A minibinder against a DUF469 domain protein

A tyrosine sat on a loop of the target, and two helices of the starting binder gathered around it. The target was a DUF469 domain-containing protein from Maricaulis sp., and the binder a 73-residue chain with three helices. All structures here were models, and all binding outcomes were predictions drawn from them, not measurements.

Target: MARRSSPFRLELSYERIKKFKRGFFRRWKQIAELPVAEIRRIDVEVVDALKYDSVFLAFTGSERTIRVEEDDEGFDALAAWMDGQYDLLDPEWRETVDAYICANPLKGMFATLWLDEGTEV

Starting binder: NPPEGQPLSPEEFVEALRRTLDEAIERGDTREEVRELAAALIVAILVAEGKITEDQQDAVFNIVLAILKALEQ

The predicted pose of the binder on its target:
């Protein structure tokens, strides 16, 4: 599967998830951040369009959501941190997603991976 | 119990594709990649509106892709 180039970079620092976009002259501009303590819900979303599939994680807090894509720089590190930080509802979510993509052309997928106690689905 | 991977509704899939297309354009993805996402979005809309069936998706996708490619001349 061919990977797409992404101008986005993800960083976990100072107890915050940060998303940066590459600007002119190789500068990184912060375009979003989410305090880890604010996170109430984590979802995985798949956009599967025949010859083009994209896997996203969505970290949702009380006032904002950071949506990150599999091809973003730093995605694997953030996903590994997530896997270690939370008791995920599907710890094998990567395998579940891969199986779905293979089986379901032109169909998207959504699954909640973690939900804070007391947060409504 | 593990979460179930749930299909998105047709309307949710259209919206997810729209967001993905917007990000691809912003990211500066190739003309070919953007065209394929646009074709997929059009097909998803047609399915959501009940104008084509899921069985027709692949054929209609290829037709739409060819039309978009021709319009780039």
């Amino acid at each position: 599967m061919a990977r797409r180039s992404s101008p986005f970079r993800l960083e976990l620092s100072y107890e915050r998830i940060k998303k940066f976009k590459r600007g002119f002259f190789r500068r990184w501009k912060q375009i979003a951040e989410l305090p880890v303590a604010e996170i109430r819900r984590i979802d995985v979303e798949v956009v599967d369009a025949l010859k083009y599939d994209s896997v996203f994680l969505a970290f949702t807090g009380s006032e904002r959501t950071i949506r990150v894509e599999e091809d973003d720089e730093g995605f694997d590190a953030l996903a590994a941190w997530m896997d270690g930080q939370y008791d995920l509802l599907d710890p094998e979510w990567r395998e579940t997603v891969d199986a779905y993509i293979c089986a379901n052309p032109l169909k998207g997928m959504f699954a909640t991976l973690w939900l804070d106690e007391g947060t409504e689905v | 119990n593990p979460p179930e991977g749930q299909p998105l509704s047709p309307e949710e899939f259209v919206e997810a594709l729209r967001r993905t297309l917007d990000e691809a354009i912003e990211r500066g993805d190739t003309r070919e990649e953007v065209r394929e996402l646009a074709a997929a979005l059009i097909v998803a809309i047609l399915v959501a509106e009940g104008k084509i069936t899921e069985d027709q998706q692949d054929a209609v996708f290829n037709i739409v892709l060819a039309i978009l490619k021709a319009l780039e001349q």

That tyrosine was target Tyr52. The binder's N-terminal loop ran along target Gly108 to Phe110, its first helix crossed the strands bearing Val47 and Arg67, and its third helix reached Leu50. Each step made replacements in the incumbent, the best binder so far.

The first step was N1R/P3L/G5I/L8Y. Binder Asn1 had grazed target Leu89, Pro3 had rested on Leu89 and Asp90, Gly5 had skimmed Met109 to Ala111, and Leu8 had lain along Gly108 to Phe110. The result was tighter predicted binding, and the variant became the incumbent. Arg1 added little, but Leu3 reached target Thr96, Ala111 and Leu113, Ile5 settled on Met109, and Tyr8 added a hydrogen bond to Glu45. Fuller side chains probably anchored the loop, though no single replacement could be credited.

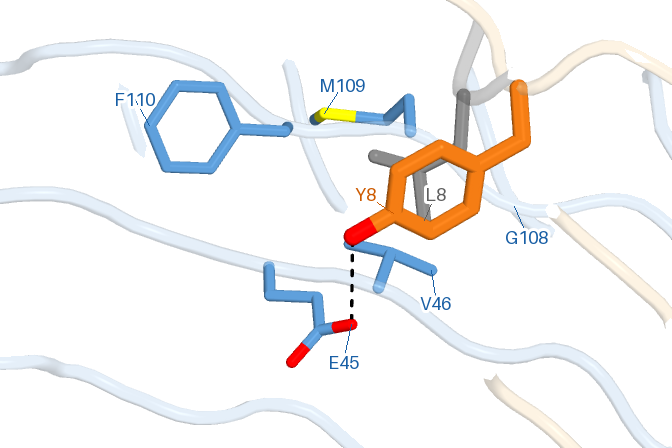
L8Y beside target Glu45 and Gly108 to Phe110, with the old side chain gray, the new one orange and target residues blue. Only one of the repeated predictions is pictured each time, with dashes for its possible hydrogen bonds; the text goes by what most predictions agree on, which may be fewer bonds.

Next came I5F/F13W/L17F/A40E. Binder Ile5 had contacted target Met109, Phe13 had covered Val47 and Leu106 to Gly108, Leu17 had brushed Val47, Ala49 and Leu106, and Ala40 had sat on Ala49. Predicted binding declined steeply. The model could not place the variant reliably; three bulkier side chains and a new charge may have crowded the interface.

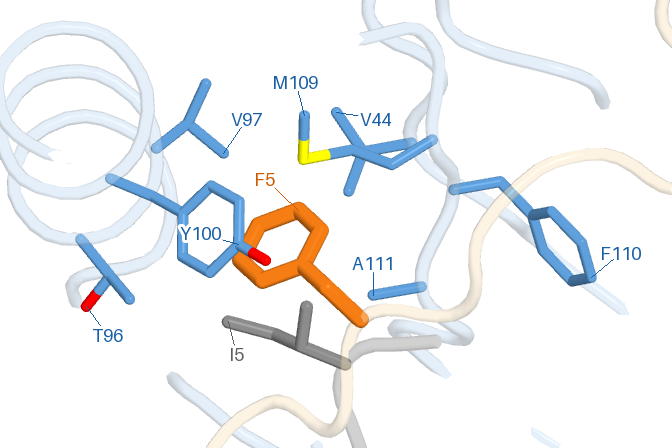
I5F near target Thr96, Tyr100 and Met109.

I5L/Q6S/R27Y altered the binder's Met109 contact, the Gln6 that paired backbones with target Phe110, and the Arg27 that lay on target Pro7 and formed a salt bridge with Glu69. The predicted verdict was a badly impaired binder. No dependable complex emerged, leaving the cause open.

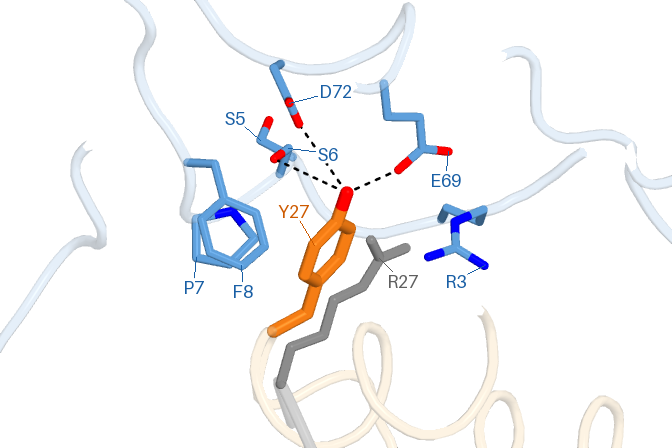
R27Y near target Pro7, Phe8 and Glu69.

In E4R/A16Y/R27H/E54A, binder Glu4 and Ala16 had made only glancing contacts, while Arg27 and Glu54 had paired with target Glu69 and Lys107. The variant was predicted to fall far short of the incumbent. Tyr16 gained target Val47, Phe56 and Arg67, and His27 lay on Pro7 and Phe8. Both salt bridges vanished, however, as did that from binder Arg19 to target Glu45, and those losses may have outweighed the packing.

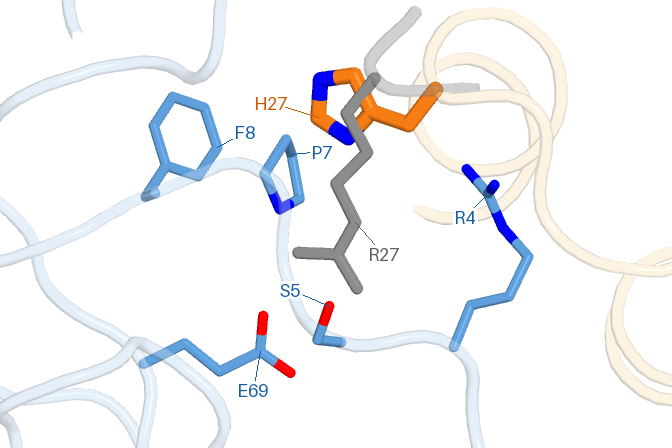
R27H beside target Pro7, Phe8 and Glu69.

Q6H/R27E/Q57F replaced the binder residues touching target Phe110, Glu69 and Leu106, respectively. Of the two designs, the incumbent was by far the better predicted binder. His6 kept the backbone pairing, and Glu27 found target Phe8, Ile31 and Lys19, but Phe57 only grazed Leu50. Binder Phe13 also lost Leu106, and Asp29 its bridge to target Arg4. The culprit could not be singled out.

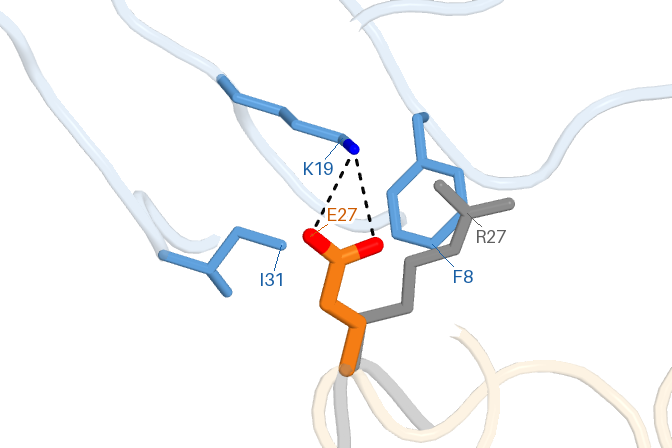
R27E with target Phe8, Lys19 and Ile31, the old binder laid onto the new pose.

E23F/D29L/A44R changed binder Glu23 and Asp29, partners of target Arg67 and Arg4, and Ala44, which sat against Leu106. The interface was predicted to bind much worse, and its geometry was uncertain. Removing two acids that faced arginines, while putting a long cation against a leucine, was a plausible cause.

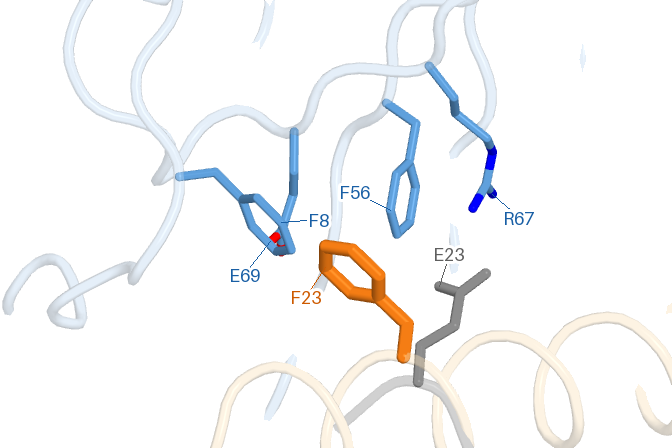
E23F near target Phe56, Arg67 and Glu69.

F13Q alone exchanged the binder ring covering target Val47 and Leu106 to Gly108. It produced far weaker computed binding. Gln13 hydrogen-bonded to the backbone of target Asp48 and Gly108, but those neutral bonds apparently did not repay the lost packing.

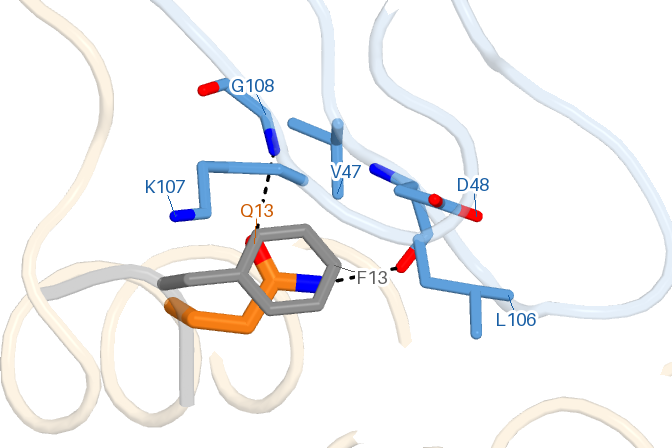
F13Q among target Val47, Asp48 and Leu106 to Gly108.

F13Y added only a hydroxyl to that same ring. Predicted binding dropped sharply. Tyr13 stayed on target Leu106 to Gly108 and bonded to the Asp48 backbone, but left Val47, while binder Glu36 lost target Tyr52. The hydroxyl may have shifted the binder, though the contacts hardly explained so large an effect.

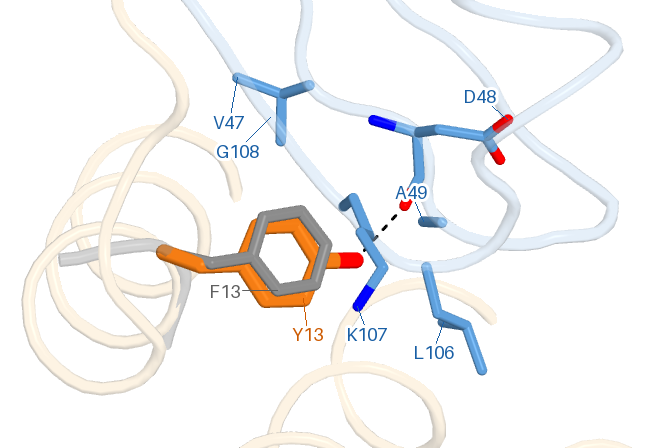
F13Y among target Val47, Asp48 and Leu106 to Gly108.

L17R/R27K/E33R involved binder Leu17, lightly against target Val47, Arg27, paired with Glu69, and Glu33, resting on Arg4 and Tyr52. The prediction was for a much poorer binder. Its placement was unreliable, but arginines facing a nonpolar patch and another arginine could both have been costly.

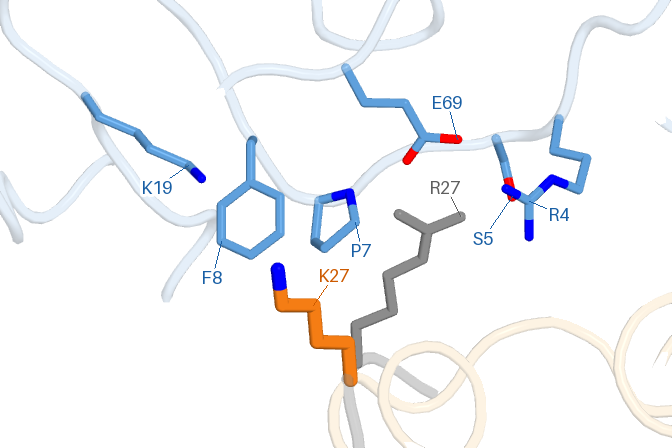
R27K near target Arg4, Lys19 and Glu69, the variant laid onto the earlier design's pose.

E36N shortened and neutralized a binder residue that had touched target Lys51 and hydrogen-bonded to Tyr52. The binder bearing it outperformed the incumbent in the prediction and took its place. Asn36 still touched both residues, without the hydrogen bond, and binder Glu32 now bridged to Lys51. Removing one acid may have freed the lysine to pair with another.

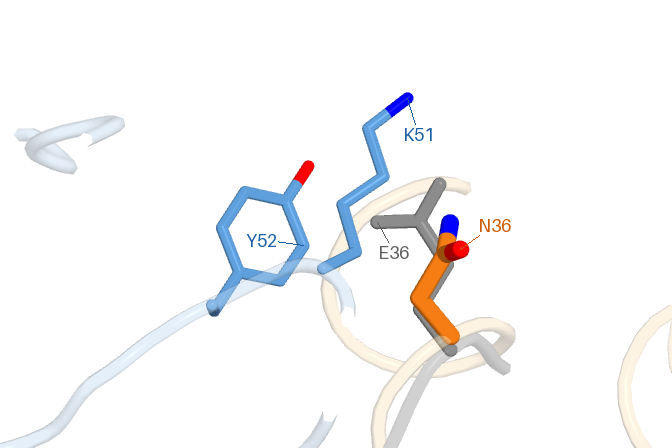
E36N beside target Lys51 and Tyr52.

With R1K/L3N/T20D, the main contact at stake was binder Leu3 on target Asp90, Thr96, Ala111 and Leu113; Arg1 and Thr20 had touched the target only lightly. The comparison strongly favored the incumbent for predicted binding. Asn3 reached only target Leu89, Lys1 made no lasting contact, and Asp20 hovered by Val47 and Phe56. Lost nonpolar packing and a poorly placed charge were both suspects.

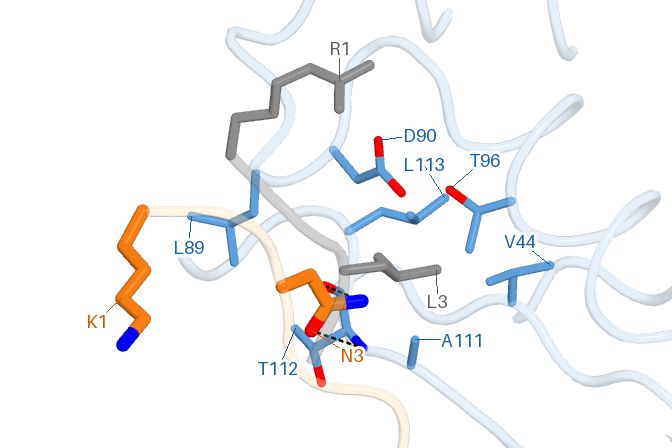
L3N and R1K near target Leu89, Asp90, Ala111 and Leu113.

E32Q/E54D/F61Y changed the binder's partners for target Lys51, Lys107 and Leu50, in that order. The modelled interface bound worse. Asp54 kept its salt bridge and Tyr61 packed on Leu50 and Lys51, but Gln32 let go of the target. That fitted a useful role for the bridge to Lys51, without isolating it.

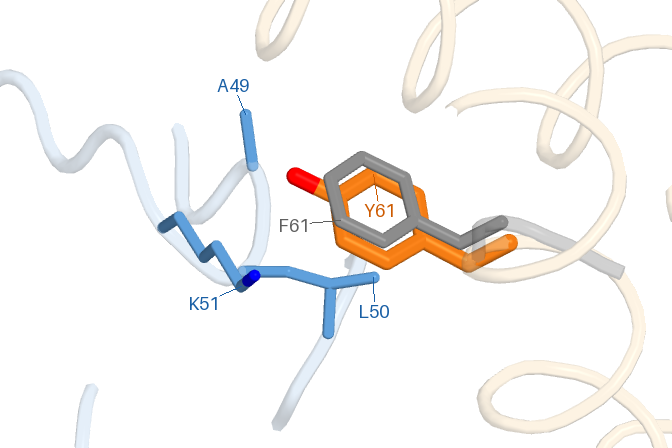
F61Y beside target Leu50 and Lys51.

A16S put a hydroxyl on a binder alanine that had skimmed target Glu45 and Val47. It gave much weaker predicted binding. Ser16 hydrogen-bonded to Glu45, but binder Leu17 lost target Val47, Glu32 lost Lys51 and Glu33 lost Tyr52. A small polar addition seemed to have unsettled contacts well beyond itself.

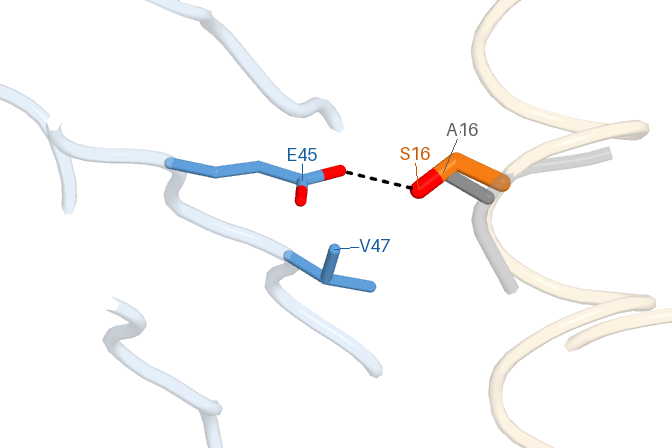
A16S beside target Glu45 and Val47.

The next step was F13K/R27E/A70K. Binder Phe13 had covered target Val47 and Leu106 to Gly108, Arg27 had paired with Glu69 while lying close to the like-charged Arg4, and Ala70 had no lasting contact. Predicted binding improved greatly, making this the incumbent. Lys13 formed a salt bridge with target Asp48 and bonded to the Leu106 backbone, Glu27 packed on Phe8 and Ile31 and bridged to Lys19, and Lys70 stayed clear. Binder Thr20 also engaged target Phe56 and Arg67. Unlike glutamine or tyrosine, lysine offered Asp48 an opposite charge, which may have compensated for the ring. Glu27 had made similar contacts in a losing variant, so the credit belonged to the combination.

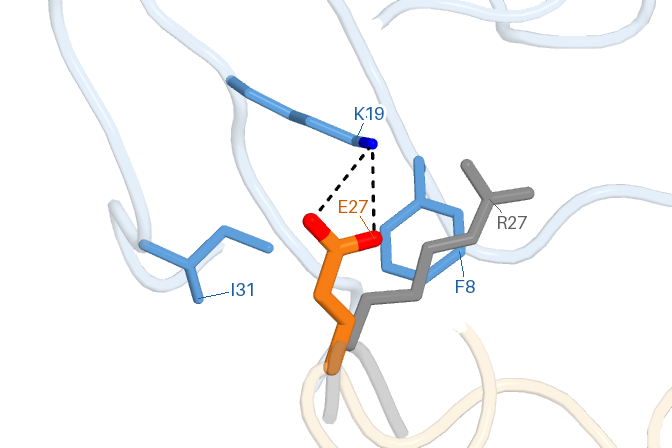
R27E with target Phe8, Lys19 and Ile31, the old binder laid onto the new pose.

L3Y/E4Y/I5K/N36G replaced binder Leu3, seated on target Ala111 and Leu113, Ile5, on Tyr100 and Met109, and the lightly engaged Glu4 and Asn36. The computed verdict was an impaired binder. Tyr3 moved to target Thr112, Tyr4 took over Asp90, Thr96 and Ala111, Lys5 paired with the Phe110 backbone in place of binder Gln6, and Gly36 touched nothing steadily. The loop had apparently slipped by one residue into a poorer register.

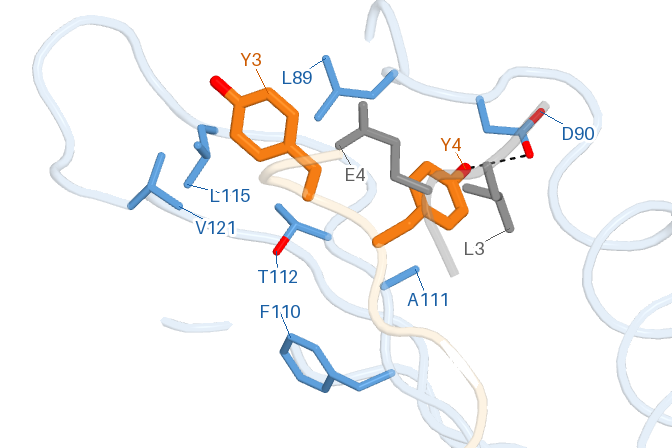
L3Y and E4Y near target Asp90, Ala111 and Thr112, the old binder laid onto the new pose.

L3P/Y8L/E33R restored two starting residues and reversed a charge. Binder Leu3 had held its patch around target Leu113, Tyr8 had bonded to Glu45, and Glu33 had engaged Arg4 and Tyr52. The variant underperformed the incumbent in predicted binding. Pro3 shifted to target Leu89 and Thr112, Leu8 lacked Glu45 and Phe110, and Arg33 gained a bridge to Glu69 but faced Arg4. Weaker loop anchoring and charge repulsion could each have contributed.

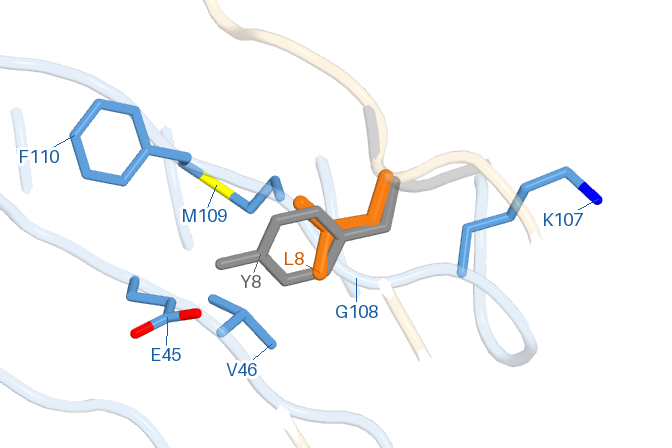
Y8L beside target Glu45 and Gly108 to Phe110.

Q57M changed a binder glutamine lying on target Leu50. Neither design was clearly the better predicted binder, so the incumbent stayed. Met57 made the same contact, suggesting that the amide mattered little there.

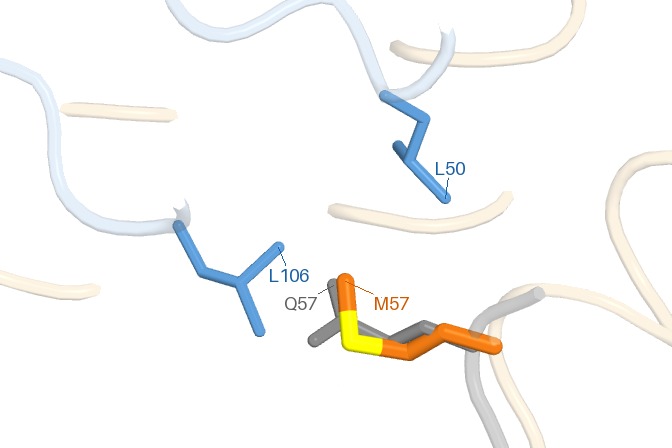
Q57M near target Leu50 and Leu106.

L17H replaced the binder leucine resting on target Val47 and Ala49. The interface was predicted to bind worse. His17 kept Val47 and bonded to the Asp48 backbone, but lost Ala49, and binder Lys13 no longer packed on Asp48. A polar ring probably suited this patch less well than leucine.

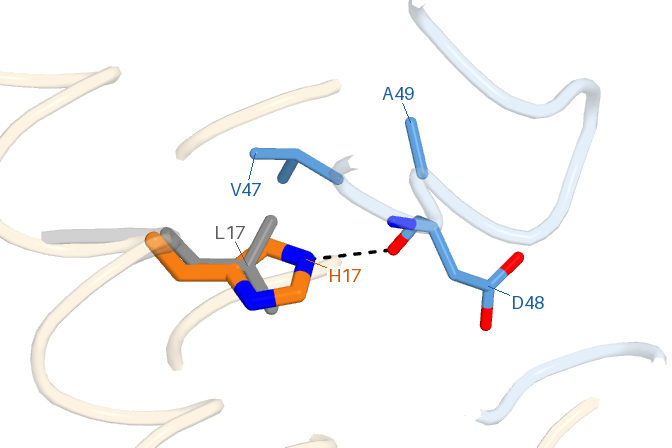
L17H beside target Val47, Asp48 and Ala49.

The best design was therefore the F13K/R27E/A70K variant, which also carried N1R/P3L/G5I/L8Y and E36N. Its modelled interface was confident, and its predicted binding far exceeded that of the start.

Final binder: RPLEIQPYSPEEKVEALRRTLDEAIEEGDTREEVRNLAAALIVAILVAEGKITEDQQDAVFNIVLAILKKLEQ

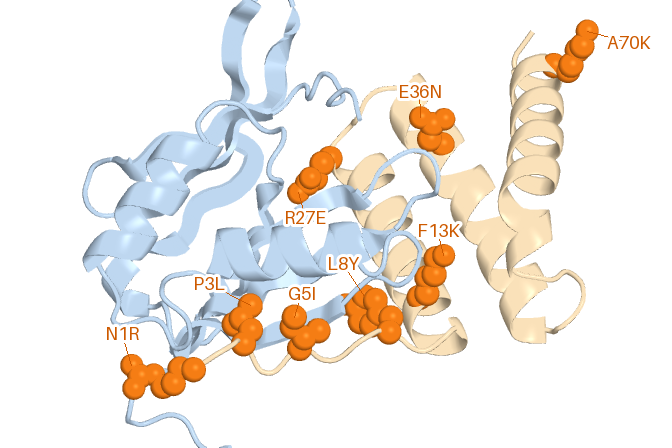
The final complex, with the target pale blue, the binder pale orange and side chains that differ from the start as orange spheres.

The predictions favored a binder loop held in register along target Gly108 to Phe110 by backbone bonds from positions 6 and 8, with leucine at 3, isoleucine at 5 and a tyrosine at 8 reaching target Glu45. They also favored matched charges: binder Lys13 with target Asp48, Arg19 with Glu45, Glu23 with Arg67, Glu27 with Lys19, and Asp29 and Glu33 with Arg4. Support for most of these came from grouped replacements or contacts alone. Single replacements favored alanine at 16, leucine at 17 and asparagine over glutamate at 36, while 57 accepted glutamine or methionine against target Leu50. The clearest thing to avoid was a neutral polar group near target Val47: Gln13, Tyr13, Ser16 and His17 each gained hydrogen bonds, and each lowered predicted binding.